The starting design is a 126-residue nanobody (VHH) modelled against the ribosomal silencing factor RsfS.

Target sequence: MNLKQQLAAVTDIIEELKGEDIVTLKVLDQSADIEAIVIATGRSTQHTRGIANNVKIEAKRLGMKVVGIEGTETGHWILVDLAEVVVHVMSAKTREFYKLEKLWTGADEAEDSAPIKDNNA

Starting design: QVQLVESGGGLVQAGGSLRLSCAASGRKGRFRTMGWYRQAPGKQRELVAAINLLGFANYGDFVKGRFTISRGNAKNTVYLQMNSLSVEDTAVYYCAATDRLLTPDGPRRPENFDYWGQGTQVTVSS

Backbone model:
Amino acid sequence: MNLKQQLAAVTDIIEELKGEDIVTLKVLDQSADIEAIVIATGRSTQHTRGIANNVKIEAKRLGMKVVGIEGTETGHWILVDLAEVVVHVMSAKTREFYKLEKLWTGADEAEDSAPIKDNNA
Amino acid sequence: QVQLVESGGGLVQAGGSLRLSCAASGRKGRFRTMGWYRQAPGKQRELVAAINLLGFANYGDFVKGRFTISRGNAKNTVYLQMNSLSVEDTAVYYCAATDRLLTPDGPRRPENFDYWGQGTQVTVSS
């Protein structure tokens, strides 16, 4: 399953479970071994757990590698590690506080090449 | 076999700065999370800082903005910049690594880390 197929599958799972504000970002740092990040919002800690759990289960069924899941104890920020794709399922409050999209948006201006630029330079 | 080797420890005056380095060898891939723990005499080992492959860092409450963890350009290398040191920072500092990705909620406890360095002594004198 290539990266495009993985992202489509993950996005479809999240949408089926009514996950909100889905954003996909490419990771340009080749040393990270992670290709993309998917961020989604859940309405409650139970909803974030439901989304994250189903992403884990369905990704495994589809043949993606499941490295692990983190953050289920609180449910405010759950990370599903699919090796090449990392899925963040967050409450709206936690997502607004950390502003993850802005962190990576500043680092990914060279989409098809190695990240050699510094936003402060 | 994986080995984590710390460097940069030593004696420093209160208010001073010190930079710790850690490099891993014997590992084919990158660790998803690397970090620093410390242990003072008579105390339990406690988190100083950890950083994941995506650049997310977490710090122990006692750090209060004085320390900064960063990833080096070399594979499986991390640094700890320690500023405004006080005698309470005197401890053995250990590099640690795991294949779990860090979030604010974890991994934080020592048992969540699979690999450990020998430790480097940091001594802060008045």
């Amino acid at each position: 399953m290539n990266l495009k197929q993985q992202l489509a599958a993950v996005t479809d799972i999240i949408e089926e479970l009514k996950g909100e504000d889905i954003v996909t970002l490419k990771v340009l740092d080749q040393s990270a071994d992670i290709e993309a990040i998917v961020i989604a919002t859940g309405r409650s800690t139970q909803h974030t757990r439901g989304i994250a759990n189903n992403v884990k289960i369905e990704a495994k069924r589809l043949g993606m590698k499941v490295v692990g899941i983190e953050g289920t104890e609180t449910g405010h920020w759950i990370l599903v590690d699919l090796a090449e794709v990392v899925v963040h399922v967050m409450s709206a409050k936690t997502r607004e506080f950390y502003k993850l999209e802005k962190l990576w948006t500043g680092a990914d201006e060279a989409e098809d090449s190695a990240p050699i630029k510094d936003n402060n330079a | 076999q994986v080995q984590l080797v710390e460097s940069g420890g030593g004696l420093v005056q209160a208010g001073g700065s010190l930079r710790l380095s850690c490099a891993a060898s014997g590992r084919k891939g990158r660790f998803r999370t690397m970090g620093w723990y410390r242990q003072a005499p008579g105390k339990q080992r406690e988190l100083v800082a950890a950083i994941n492959l995506l650049g997310f860092a977490n710090y122990g409450d006692f750090v209060k903005g004085r320390f900064t963890i960063s990833r080096g350009n070399a594979k499986n290398t991390v640094y700890l910049q320690m500023n405004s040191l006080s005698v309470e920072d005197t401890a053995v500092y250990y590099c640690a690594a795991t294949d779990r990705l860090l979030t604010p909620d974890g991994p934080r406890r020592p048992e969540n880390f699979d690999y450990w360095g020998q430790g480097t002594q940091v001594t802060v004198s008045s």

Every structure here is computed, and every verdict on binding comes from a predicted interface, not a measurement. Numbering runs sequentially along each chain, without an antibody scheme.

In the binder's CDR1, Arg30 rests against target Ser31, while Arg32 makes a salt bridge to target Asp81. From CDR2, Leu53, Leu54 and Phe56 cover a hydrophobic patch that includes target Ile34, Trp77 and Trp104. In CDR3, Arg100 pairs with target Glu70, and Leu101, Thr103 and Pro104 lie across the target's strands.

What happens with F56I in CDR2?

The candidate comes out about level in the prediction, so the starting design remains the incumbent. Phe56 lies against target Trp77, Leu100, Leu103 and Trp104. In a shifted pose, isoleucine keeps all but Leu103, and binder Asp105 now reaches target Trp77. An aromatic ring seems unnecessary here.

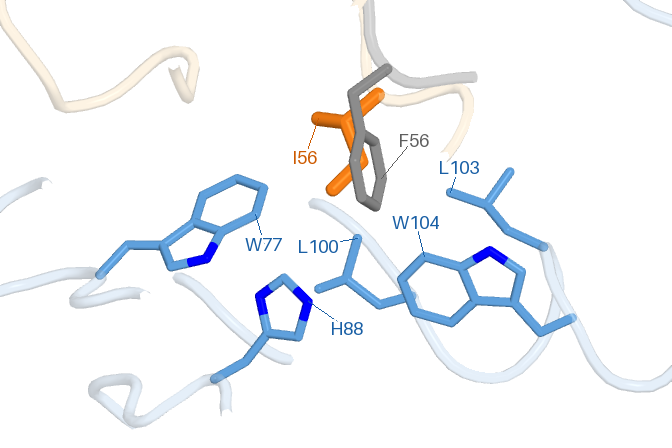
F56I beside target Trp77, Leu100, Leu103 and Trp104, with the old side chain gray, the new one orange and target residues blue. In every panel, a dashed line is a polar contact in that particular model; some don't hold up in repeat predictions, and the text doesn't count them.

How does P104L in CDR3 fare?

Predicted binding hardly changes, and proline stays. Pro104 touches target Trp77 and Tyr98, whereas leucine meets only Trp77. The pose shifts and binder Thr103 leaves target Leu79, but these losses carry no clear cost.

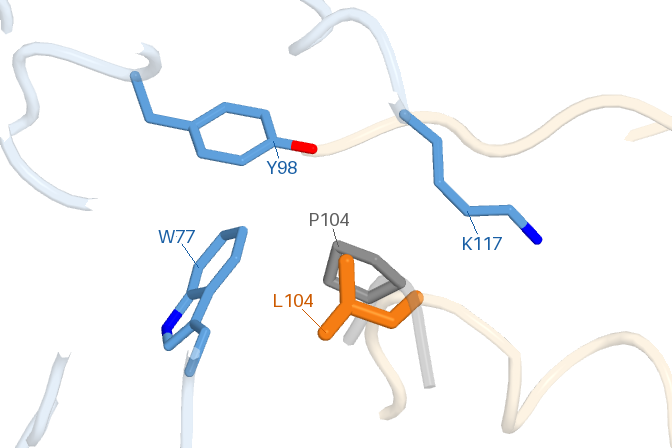
P104L with target Trp77, Tyr98 and Lys117.

What about D99Y, also in CDR3?

It comes out far behind in the prediction and is dropped. Asp99 only grazes target Val67, and with tyrosine the binder has no reliable placement. So faint a contact does not explain the result; perhaps the aspartate supports the loop's shape.

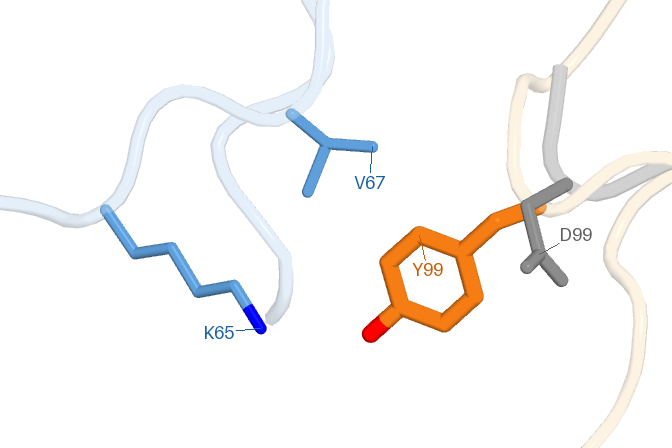
D99Y near target Lys65 and Val67.

What do R32Q and L101F do together?

They are predicted to diminish binding sharply, and neither is kept. Glutamine removes the charge that Arg32 offers target Asp81, while phenylalanine adds bulk where Leu101 fits against target Leu79, Asp81 and Val86. Either change could be why no dependable pose emerges.

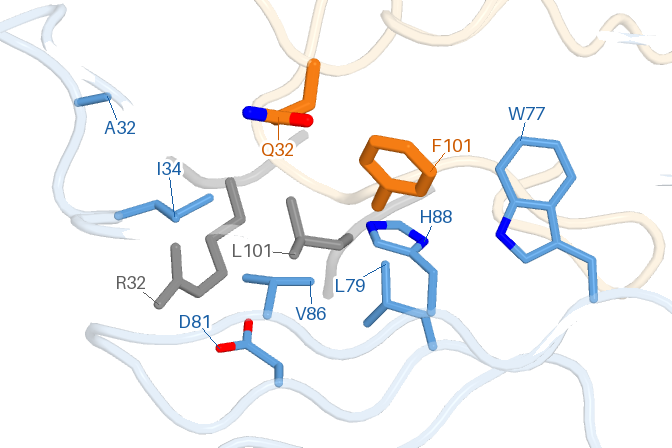
R32Q and L101F with target Ile34, Leu79, Asp81 and Val86.

And F56N with G106E?

This candidate is far less likely to bind, by the model, and the incumbent stands. Its position on the target is uncertain. Asparagine puts a polar amide where Phe56 meets the target's tryptophans and leucines, plausibly a poor match. Gly106 has no stable contact, but losing its flexibility or adding a charge could also matter.

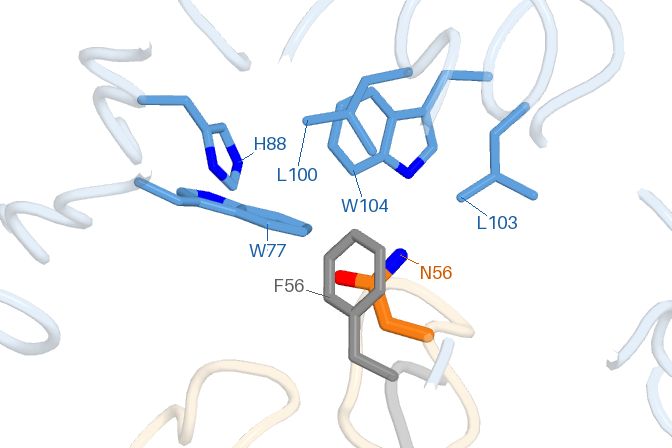
F56N among target Trp77, Leu100, Leu103 and Trp104.

How does CDR1 respond to R30Y and R32L?

The pair falls far behind in the prediction and is discarded, with no convincing pose. Arg30 sits against target Ser31, while Arg32 pairs with target Asp81 and hydrogen-bonds to the backbone of Ala83. A leucine side chain can form neither bond, a likely cost, though the tyrosine may share the blame.

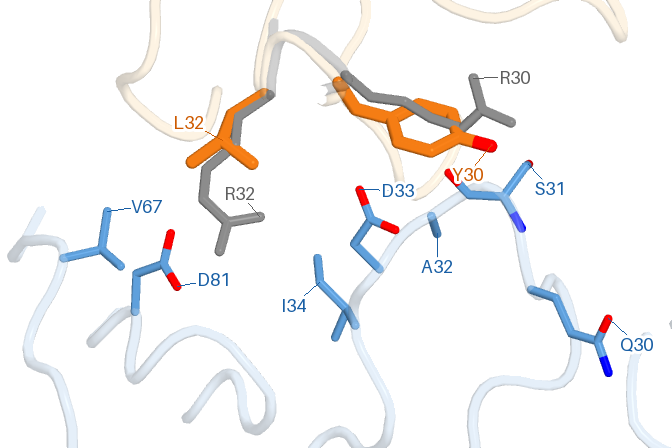
R30Y and R32L laid onto the earlier design's pose, near target Ser31, Ile34 and Asp81.

What follows from T103I in CDR3?

It is predicted to boost binding greatly, and the candidate becomes the incumbent. Thr103 contacts only target Leu79; isoleucine, in a shifted pose, also reaches Glu70 and Trp77. Exchanging a hydroxyl for more hydrocarbon probably lets the side chain cover this largely nonpolar strand surface more fully.

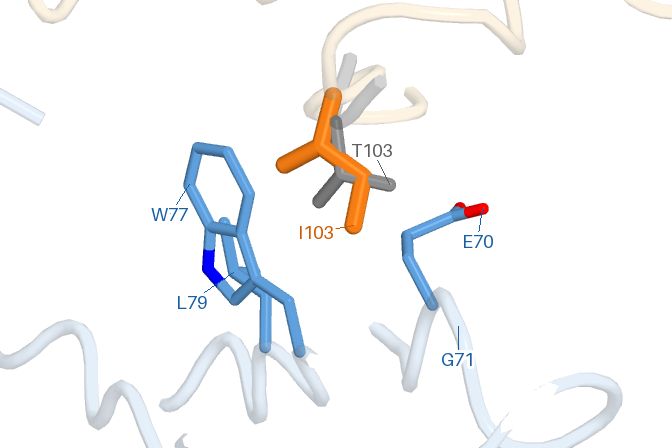
T103I with target Glu70, Gly71, Trp77 and Leu79.

What if F56I is paired with D105E?

The candidate comes out ahead in the prediction, and both mutations are carried forward. In the T103I design, Phe56 touches target Trp77 and Tyr98; isoleucine retains Trp77. Glu105 brushes target Thr74, where Asp105 no longer has a lasting contact. The pose shifts, bringing binder Leu54 against target Val86. That reseating may be the benefit, but neither mutation can be credited alone.

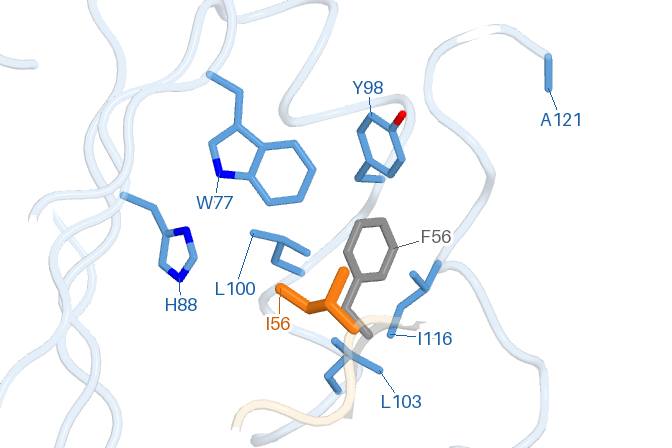
F56I with target Trp77, His88, Tyr98 and Leu100.

Where do L54F and E105F lead?

They leave the candidate much less likely to bind, by the model, and are set aside. Leu54 nestles among target Ile34, Ile37, Val86 and Trp104, and Glu105 skims target Thr74. With both phenylalanines, no trustworthy pose is found. Crowding at 54 and a greasy ring in a polar spot at 105 are both possible causes.

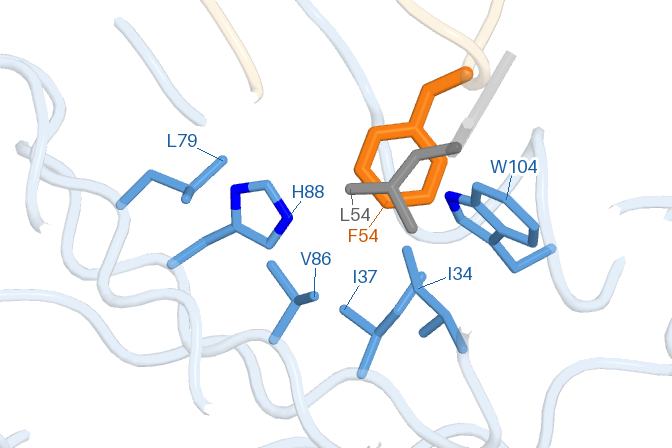
L54F amid target Ile34, Ile37, Val86 and Trp104.

What is the effect of N58K with I103N?

The combination is predicted to diminish binding substantially, so the incumbent holds. Neither residue at binder position 58 keeps a steady contact. Asn103 still touches target Trp77 and Leu79, even hydrogen-bonding to the Trp77 backbone, but both it and binder Arg100 lose their packing against target Glu70. This suggests that a polar bond is a poor substitute for isoleucine's nonpolar bulk, although N58K is not tested alone.

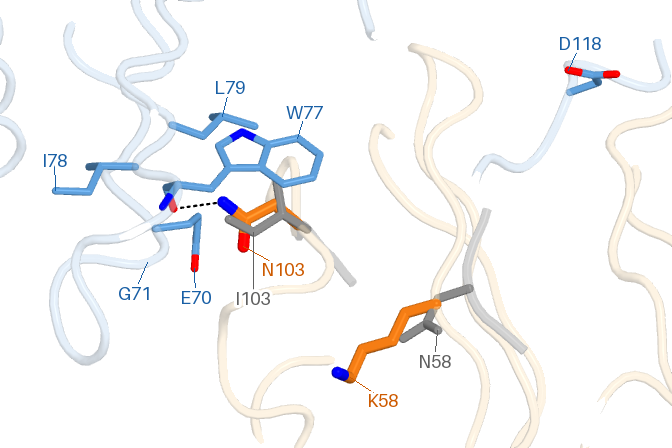
I103N and N58K with target Glu70, Trp77, Leu79 and Asp118.

How do R32H and P104H compare with the incumbent?

They come out far behind in the prediction and are not adopted. His32 loses the arginine's bonds to target Asp81 and Ala83, merely grazing Asp33 and Ile34. His104 gives up target Tyr98 but hydrogen-bonds to Asp118 and the Trp77 backbone, and touches Asn120. As the pose shifts, binder Leu54 also leaves target Val86. The new contacts near the target's C-terminus apparently do not repay these losses.

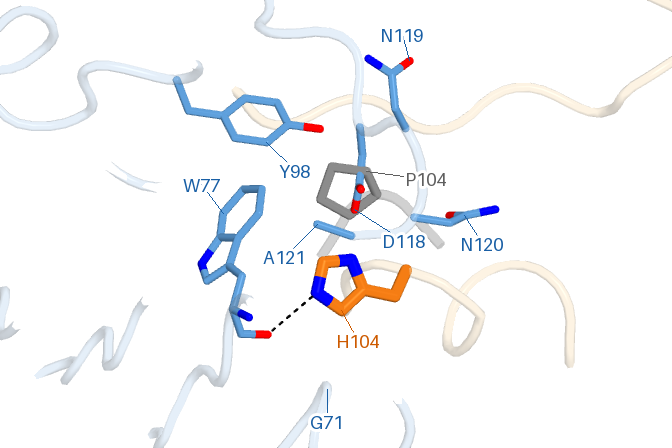
P104H with target Trp77, Tyr98, Asp118 and Asn120.

What does L54F do alongside R108Y?

By the model, the candidate is less likely to bind, and the incumbent stays. Phe54 keeps the leucine's partners and adds target His88, while binder position 108 has no steady contact either way. The pose moves: binder Glu105 gains a hydrogen bond to target Thr74, but binder Arg100 loses its packing on target Glu70. Both L54F candidates are consistent with a ring too large for the site, though neither isolates it.

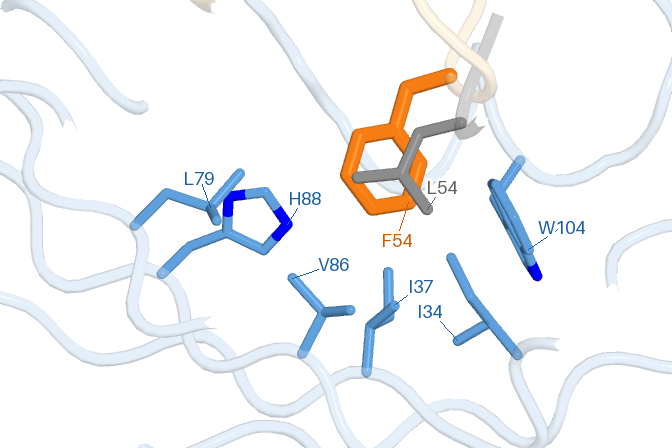
L54F with target Ile34, Ile37, Val86, His88 and Trp104.

What about R30N with R108H?

The pair is predicted to boost binding, making this candidate the incumbent. Asn30 preserves the arginine's hydrogen bond to the backbone of target Ser31, without packing against that residue. His108, like Arg108, has no persistent contact. The contacts do not explain the gain or show which mutation supplies it.

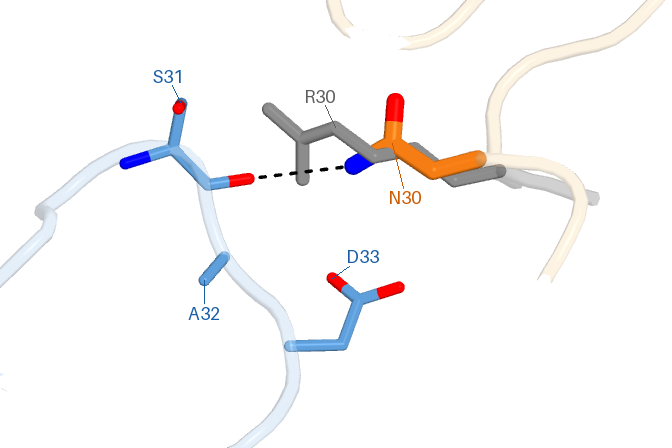
R30N beside target Ser31, Ala32 and Asp33.

How do K28T and N30P fare in CDR1?

They come out roughly even in the prediction and are not retained. Binder position 28 has no regular partner before or after. Pro30 trades the hydrogen bond to target Ser31 for a light touch, suggesting that this bond contributes little.

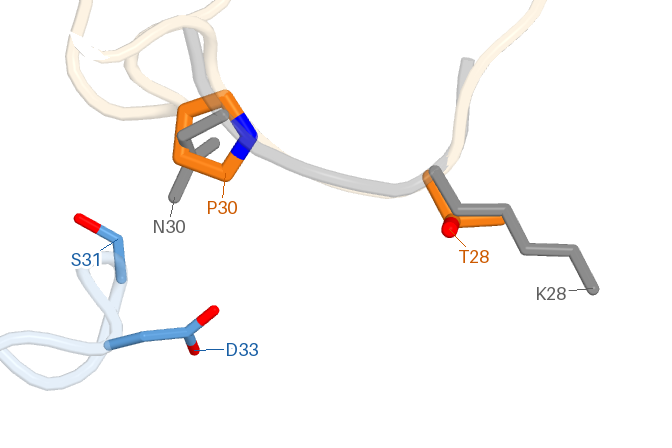
N30P and K28T near target Ser31 and Asp33.

And K28T combined with G106T?

The candidate is about as likely to bind, by the model, so the incumbent is unchanged. Thr28 again finds no steady partner. Thr106 makes a hydrogen bond to target Glu70 that glycine lacks, with no evident net benefit.

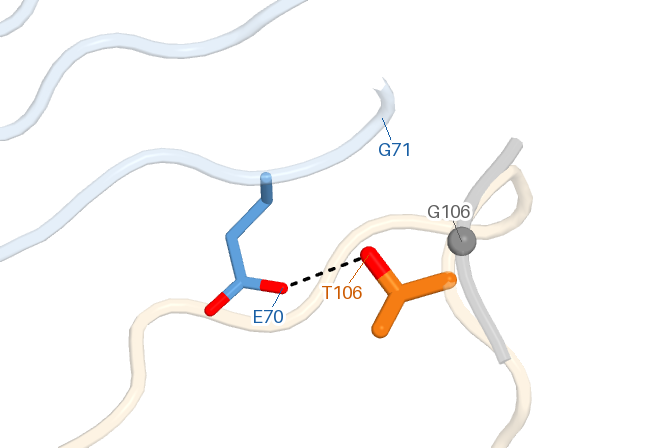
G106T beside target Glu70 and Gly71.

What does G106T do alone?

It leaves predicted binding much the same, and glycine stays. The hydrogen bond to target Glu70 appears again; binder Arg32 gains packing on target Asp81, while binder Ile56 loses the contact it has with target Trp104 in the incumbent. The new bond may do little more than replace bonds to water.

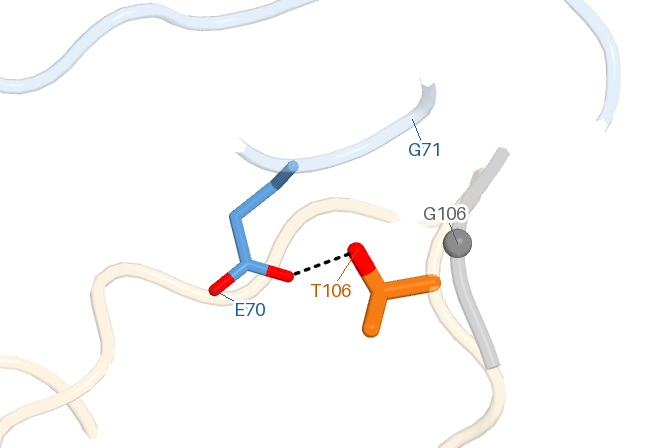
G106T with target residues Glu70 and Gly71.

Which design is best overall?

The incumbent carrying R30N, F56I, T103I, D105E and R108H comes out far ahead of the start in the prediction, with a confidently modelled interface.

Final design: QVQLVESGGGLVQAGGSLRLSCAASGRKGNFRTMGWYRQAPGKQRELVAAINLLGIANYGDFVKGRFTISRGNAKNTVYLQMNSLSVEDTAVYYCAATDRLLIPEGPHRPENFDYWGQGTQVTVSS

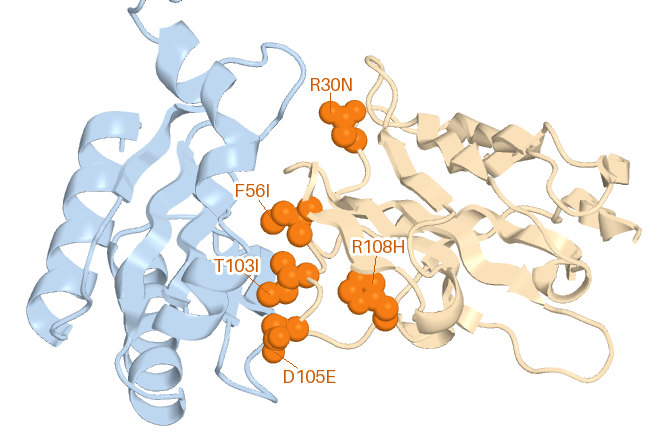
The whole final complex, with the target pale blue, the binder pale orange and side chains that differ from the start as orange spheres.

What does RsfS want from a binder?

The predictions favor a hydrophobic center flanked by complementary charges. The clearest preference is for isoleucine at binder position 103, against target Glu70, Trp77 and Leu79. Binder Leu53, Leu54 and Leu101 cover the nonpolar surface around target Ile34 and Val86. Binder positions 56 and 104 meet target Trp77 and tolerate some hydrophobic variety: phenylalanine or isoleucine at 56, proline or leucine at 104. On the flanks, binder Arg32 and Arg100 pair with target Asp81 and Glu70, though Arg100 is never varied.

The predictions disfavor tyrosine in place of binder Asp99. On evidence from paired mutations only, they also argue against replacing Arg32, putting asparagine at 56 or 103, or enlarging Leu54 or Leu101 to phenylalanine. Binder positions 28 and 30 appear more forgiving, and an added hydrogen bond does not by itself promise better predicted binding.